# Editing a nanobody against acyl carrier protein

The target, acyl carrier protein from a Betaproteobacteria bacterium: MRIDADLPDLAVYDEIITIFVERLNVTVPSLDADLLASGVLDSLALVELLVQLEGRYGIQIALETLDFDDFRSVAAIAAFIARERANGAKVQPLQ

The starting nanobody, numbered sequentially along its chain: DVQLQASGGGSVQAGGSLRLSCVASQNIENIYFMGWYRQVPGSQRERVALIFGGETSYAGSVEGRFTISRDNAKNSIYLQMNNLKPEDSAVYYCRAYSGGLYWGQGTQVTVSS

The two are predicted to dock like this:
Amino acid sequence: MRIDADLPDLAVYDEIITIFVERLNVTVPSLDADLLASGVLDSLALVELLVQLEGRYGIQIALETLDFDDFRSVAAIAAFIARERANGAKVQPLQ
Amino acid sequence: DVQLQASGGGSVQAGGSLRLSCVASQNIENIYFMGWYRQVPGSQRERVALIFGGETSYAGSVEGRFTISRDNAKNSIYLQMNNLKPEDSAVYYCRAYSGGLYWGQGTQVTVSS
């Protein structure tokens, strides 16, 4: 694993992109593209994304305390996942 | 639209080596997230190796044996596969992320014991 403390595992980036393309049928222009302002990640898509992330990483995401900035881009989502894994949340890698 | 063409598969004995190549139709200098996947019949495609900027990542089953690399001048990424095992037998695919996900055609790797 060659991830700095501030950089997520490349496998996490790849998994998030795959969810967007395959589950949400959404093209993501770049890892930093604003998914909220562009409307790509609307409320329904966000709920589906949260379900996929919870299932794949074994984490619990509390909607009442959700920081939407953590979901503004693919890069932000990847950083969020890395934080949850580093803080001792149970996260199940895909391999 | 990125078109990817994977090649270099073949048959080898266990312990042998192969080098896969993936050539892109567009300049890969602007495609920083690329990788290799593999699939055996009846199973889901699995992630083998990823390259992003100067960073690489490997599946645990291939770490230390496989090396992903890129050559921007040849518009290509490679997968050097050393100490091959029968469980490495699969169809190997390259993938690029560039505003969308683009897959190459598969190349068959067969490792006999």
């Amino acid at each position: 694993m060659r991830i700095d403390a501030d950089l997520p595992d490349l496998a996490v980036y790849d998994e998030i992109i795959t969810i967007f393309v395959e589950r949400l049928n959404v093209t993501v222009p770049s890892l930093d593209a604003d998914l909220l302002a562009s409307g790509v990640l609307d409320s329904l898509a966000l709920v589906e994304l949260l379900v996929q992330l919870e299932g794949r990483y074994g984490i619990q995401i509390a909607l009442e305390t959700l920081d939407f900035d953590d979901f503004r881009s693919v890069a932000a989502i990847a950083a969020f996942i890395a934080r949850e894994r580093a803080n001792g949340a149970k996260v199940q890698p895909l391999q | 639209d990125v078109q990817l063409q994977a090649s270099g598969g073949g048959s080898v004995q266990a312990g042998g080596s192969l080098r896969l190549s993936c050539v892109a139709s567009q300049n890969i200098e602007n495609i920083y997230f690329m990788g290799w996947y593999r699939q055996v019949p009846g199973s889901q495609r699995e992630r083998v190796a990823l390259i992003f900027g100067g960073e690489t990542s490997y599946a645990g089953s291939v770490e230390g044996r496989f090396t992903i690399s890129r050559d921007n001048a040849k518009n290509s990424i490679y997968l050097q596969m050393n100490n091959l095992k029968p469980e490495d037998s699969a169809v190997y695919y390259c993938r690029a992320y560039s505003g969308g996900l683009y897959w190459g055609q598969g190349t068959q790797v067969t490792v006999s014991s």

All structures and outcomes were computed, and none was confirmed by experiment.

## 1. L50F, R95H and L101F

With L50F in CDR2 and R95H and L101F in CDR3, the binder's predicted affinity fell. Two leucines became aromatic, and a positive arginine became a shorter, mostly neutral histidine. Neither this variant nor the starting design could be placed reliably on the target, so no contact explained the loss.

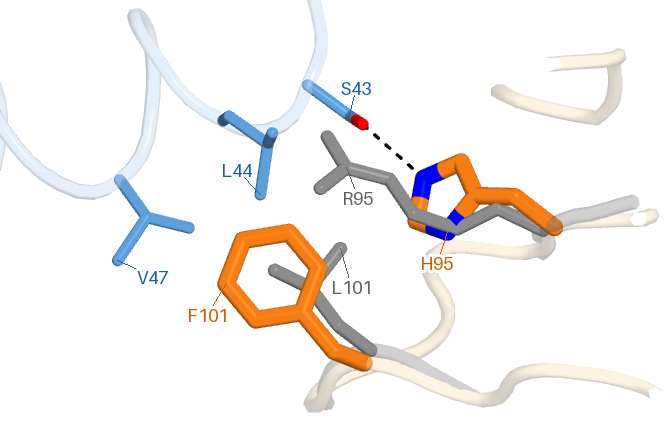
L101F and R95H near target Ser43, Leu44 and Val47, with the old binder overlaid on the new pose, old side chains gray, new ones orange and target residues blue. Throughout, dashed lines are the polar contacts of just the one model drawn; the text goes by what most predictions agree on, which may be fewer bonds.

## 2. I51E and L101P

I51E in CDR2 and L101P in CDR3 left the nanobody a weaker predicted binder than the starting design. A new charge at a hydrophobic position or proline's backbone constraint may have disturbed the loops, but the binding geometry remained uncertain.

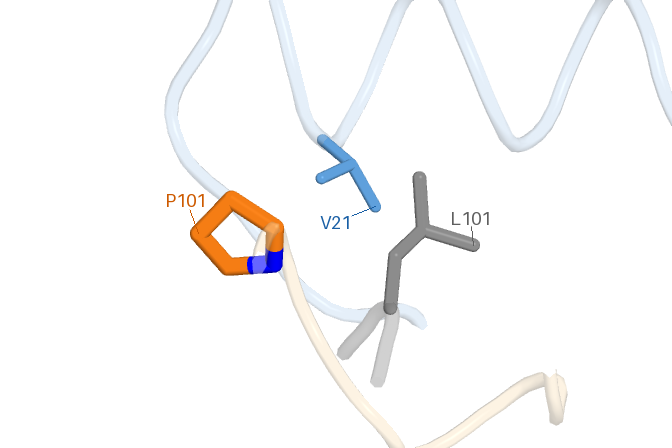
L101P near target Val21, with the old binder overlaid on the new pose.

## 3. L101Y

When L101Y was made alone, predicted binding stayed about level. The larger, aromatic side chain in CDR3 brought no well-defined complex, and the starting design was retained.

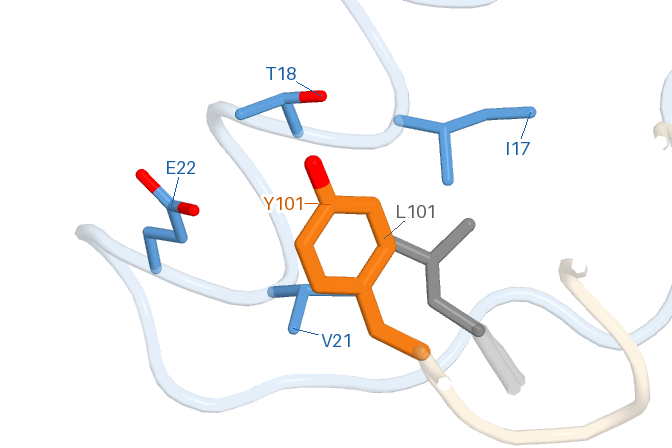
L101Y beside target Ile17, Thr18, Val21 and Glu22.

## 4. G99S and L101P

With G99S and L101P, computed affinity dropped. Both edits restrict the backbone and may have denied CDR3 a useful shape, although there were no dependable contacts to support that reading.

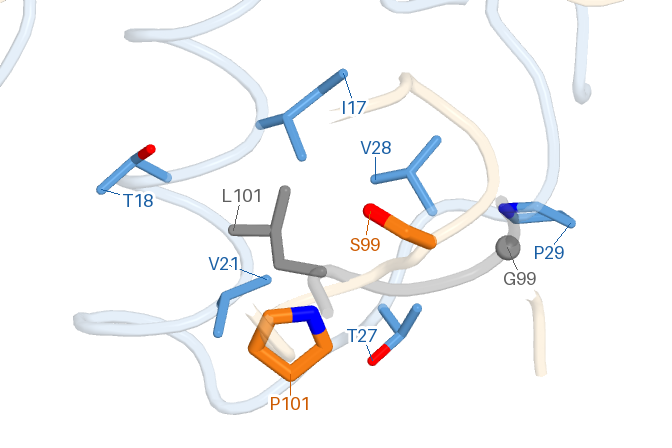
L101P and G99S with target Ile17, Thr18, Val21 and Val28.

## 5. S57Y, Y97L and G99D

S57Y, Y97L and G99D made for a weaker binder in the prediction. CDR2 gained a ring, while CDR3 lost one and acquired a negative charge. The binder's placement was still unresolved, leaving the cause unknown.

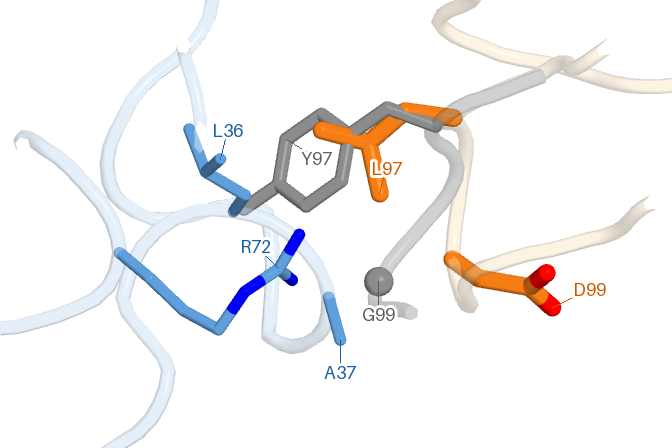
Y97L and G99D near target Leu36, Ala37 and Arg72, with the old binder overlaid on the new pose.

## 6. Y97F

When Y97F was made in CDR3, predicted binding went up. Removing only a hydroxyl produced a credible complex, in which binder Phe97 lay against target Ile17, on a helix, and Val28 and Leu31, on a loop. This hydrophobic patch probably suited a plain ring better than one whose hydroxyl needed a hydrogen-bond partner. The variant became the best design so far.

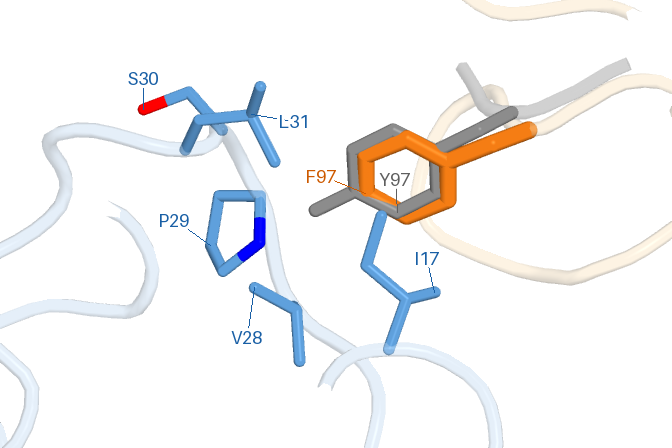
Y97F among target Ile17, Val28, Pro29 and Leu31.

## 7. F52Y, R95L and L101V

With F52Y, R95L and L101V, predicted affinity fell steeply, and the binder no longer had a reliable placement. In the best design so far, CDR2 Phe52 had rested against target Met1, Ile3, Leu10 and Leu31, and CDR3 Leu101 against target Ile17, Thr18 and Val21. Binder Arg95 had formed a salt bridge with target Asp14 and a hydrogen bond to Thr18. Leucine can make neither, a plausible cause of the loss, though the added hydroxyl at 52 or the shorter side chain at 101 may have contributed.

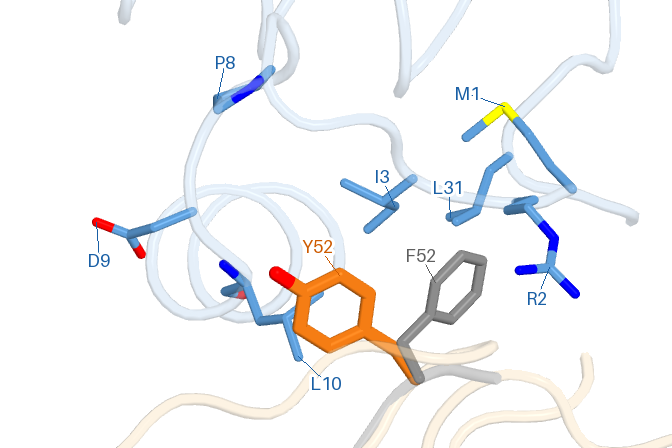
F52Y overlaid on the earlier pose, near target Met1, Ile3, Leu10 and Leu31.

## 8. F33L and L101I

F33L and L101I left the nanobody a stronger predicted binder, and both were carried forward. In CDR1, Phe33 had contacted target Leu10, Tyr13, Asp14 and Ile17, whereas the smaller Leu33 met only Asp14. Binder Ile101 kept leucine's partners, target Ile17, Thr18 and Val21. The contacts did not explain the gain. Relief of crowding against the helix was possible, but neither edit was tested alone.

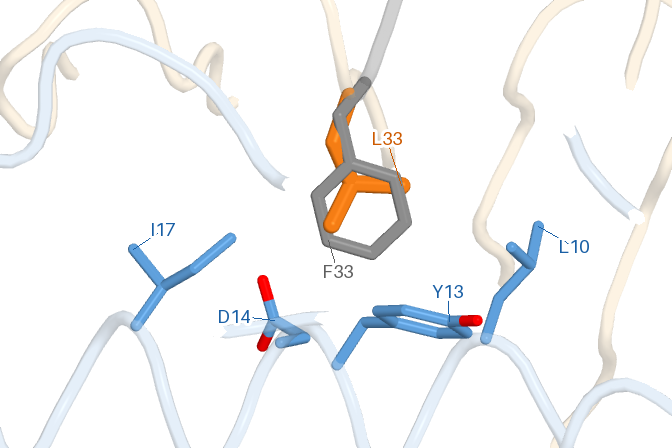
F33L facing target Leu10, Tyr13, Asp14 and Ile17.

## 9. F97L

When F97L was made, modelled binding went down. Binder Leu97 touched target Asp14 and Ile17 but no longer reached Val28 or Leu31, and binder Ile101 lost its contact with Ile17. Hydrophobicity alone seemed insufficient: the position apparently needed the reach of a phenyl ring to span helix and loop. Phe97 was retained.

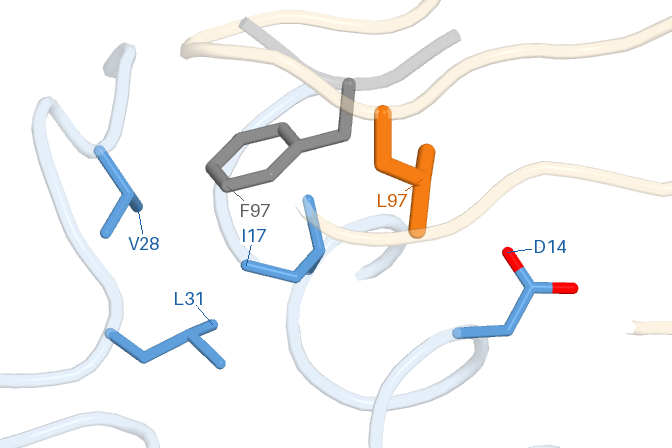
F97L with target Asp14, Ile17, Val28 and Leu31.

## 10. T56S and S57K

With T56S and S57K in CDR2, computed affinity dropped sharply and the complex became ill defined. Binder Thr56 had only grazed target Leu10, but Ser57 had sat against it and hydrogen-bonded to target Asp9. Lysine might seem a natural partner for aspartate, yet its length may have been incompatible with so close a fit. The effect of T56S could not be separated, and neither edit was kept.

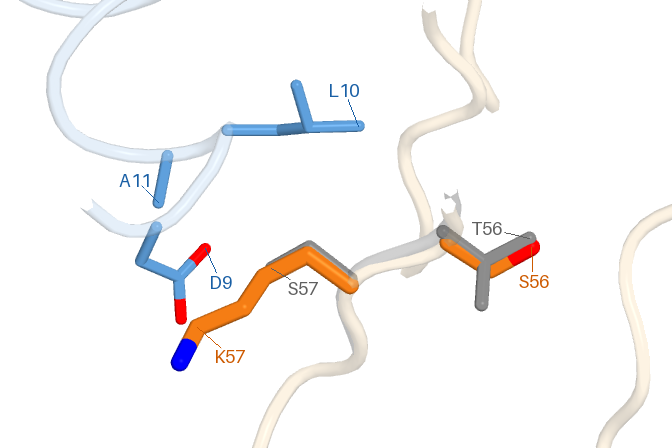
S57K and T56S overlaid on the earlier pose, beside target Asp9, Leu10 and Ala11.

## 11. N30D, E55R and G100T

N30D, E55R and G100T yielded a stronger predicted binder, which became the best design so far. In CDR2, Glu55 had contacted only target Leu10. Arg55 kept that contact, extended to Leu7 and hydrogen-bonded to the backbone of Pro8, and its positive charge may also have suited this acidic target. CDR1 position 30 made no persistent contact before or after, and CDR3 position 100 continued to brush target Val21 and Thr27. E55R was thus the likeliest contributor, though it was never isolated.

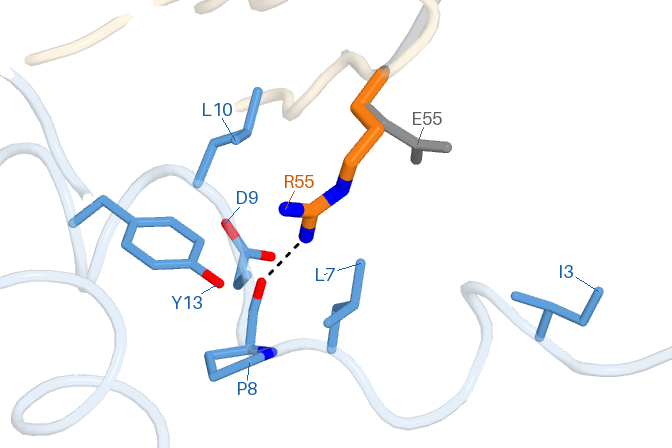
E55R alongside target Leu7, Pro8, Asp9 and Leu10.

## 12. L50N and I101W

When L50N and I101W were made, predicted binding went far down, and no trustworthy arrangement remained. Binder Leu50 had covered target Leu10, Ala11 and Asp14, while Ile101 had met Ile17, Thr18 and Val21 farther along the helix. Polar asparagine probably matched the first patch poorly, and tryptophan may have crowded the second. Bulk at 101 was an uncertain culprit, however, since tyrosine had been neutral there in the starting design.

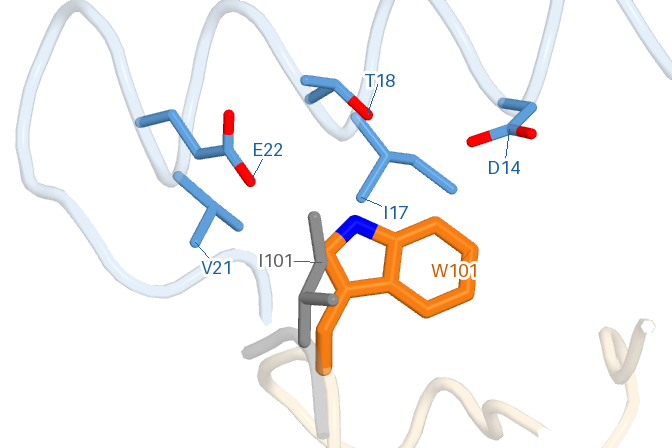
I101W with target Asp14, Ile17, Thr18, Val21 and Glu22.

## 13. Y32N, S57D and F97L

With Y32N, S57D and F97L, modelled affinity declined. In CDR1, Asn32 gained a hydrogen bond to the backbone of target Pro29, which Tyr32 had only skimmed. Binder Asp57 stayed against target Leu10 but replaced the hydrogen bond to Asp9 with a close approach of like charges. Binder Leu97 again lost target Val28, and Ile101 again lost Ile17. Because F97L had been unfavorable alone, any further cost from the repulsion remained an inference.

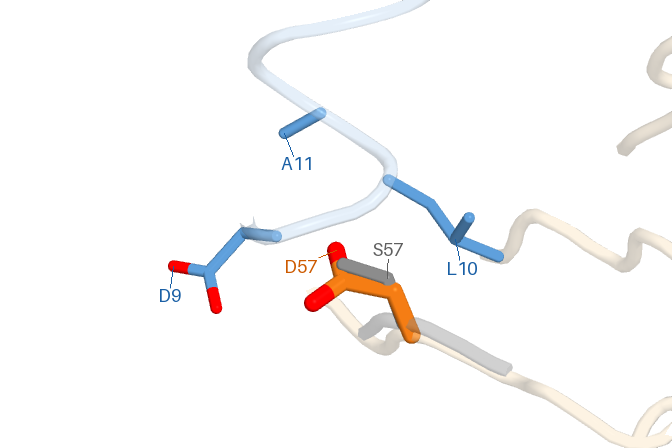
S57D next to target Asp9, Leu10 and Ala11.

## 14. L50W, R95D and F97M

L50W, R95D and F97M left a much weaker predicted binder whose position on the target was uncertain. R95D put a negative charge where arginine had paired with target Asp14 and bonded to Thr18. F97M removed the ring lying on target Ile17 and Val28, and L50W added bulk where leucine had fitted against Leu10, Ala11 and Asp14. Any of these could have contributed.

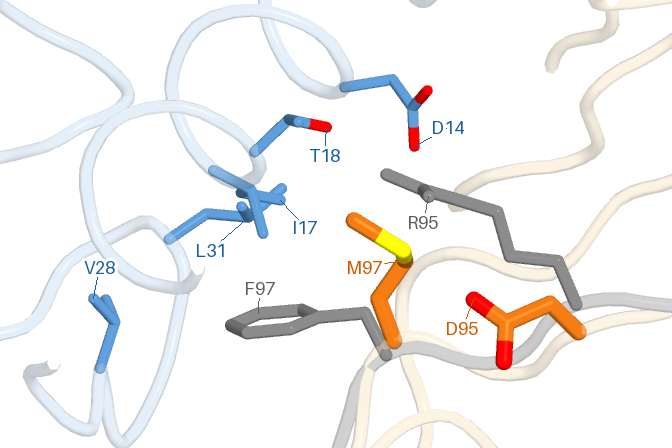
F97M and R95D overlaid on the earlier pose, near target Asp14, Ile17, Thr18 and Val28.

## 15. S98L

When S98L was made in CDR3, predicted binding essentially stayed put. Although adjacent to binder Phe97, neither serine nor leucine engaged the target consistently, so the added hydrophobic surface presumably had nothing to cover. The edit was not kept.

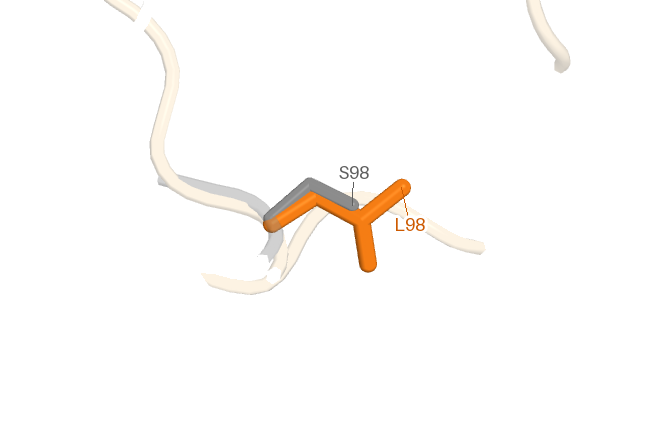
S98L, with no target residue near enough to be drawn.

## 16. F52R and G54D

With F52R and G54D in CDR2, computed affinity stayed about where it was. Binder Arg52 preserved phenylalanine's contacts with target Leu10 and Leu31, perhaps through its aliphatic stem. Binder Asp54 just reached target Arg2, whereas glycine had made no lasting contact. The best design so far was unchanged.

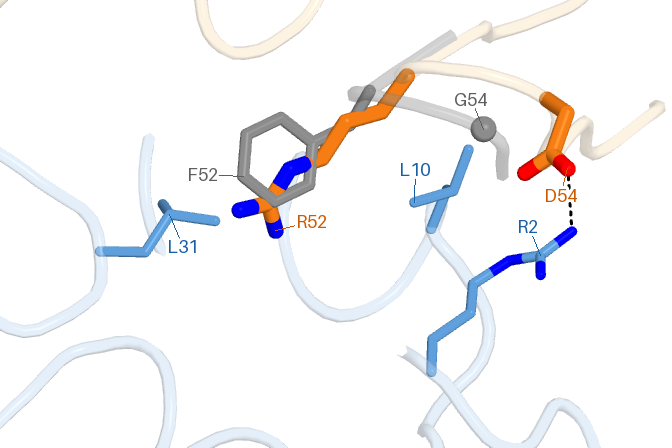
F52R and G54D with target Arg2, Leu10 and Leu31.

## The resulting design and the target's preferences

The best design overall was variant 11, carrying N30D, F33L, E55R, Y97F, G100T and L101I. It was predicted to bind far better than the starting design, with moderate confidence in the modelled interface.

Its sequence: DVQLQASGGGSVQAGGSLRLSCVASQNIEDIYLMGWYRQVPGSQRERVALIFGGRTSYAGSVEGRFTISRDNAKNSIYLQMNNLKPEDSAVYYCRAFSGTIYWGQGTQVTVSS

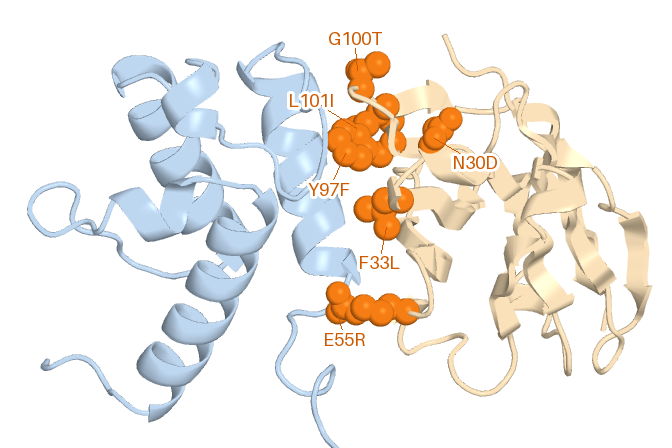
The whole final complex, with the target pale blue, the binder pale orange and side chains that differ from the start as orange spheres.

The predictions favored a binder that combined hydrophobic packing with polar partners for the target's acidic residues. The clearest preference was for phenylalanine at binder position 97, spanning target Ile17 and Val28, where both tyrosine and leucine fared worse. Nearby, binder Gly99 made a backbone-to-backbone hydrogen bond with Val28. Medium-sized aliphatic side chains lined the target helix: binder Leu33 and Leu50 around Leu10 and Asp14, and binder Ile101 over Ile17, Thr18 and Val21.

Among the polar contacts, binder Arg95 paired with target Asp14 and bonded to Thr18. The unedited framework added a hydrogen bond from Tyr37 to target Asp14 and salt bridges from Arg47 to target Asp14 and Glu15. In CDR2, the favored design had a small hydrogen-bonding serine at 57 for target Asp9 and a long arginine at 55 for Leu7, Pro8 and Leu10. Binder positions 52 and 98 appeared more tolerant.

On the less certain evidence of combined edits, the predictions favored avoiding the loss of Arg95, a charge of either sign at 57, polar or aromatic replacements for Leu50, and proline at 101.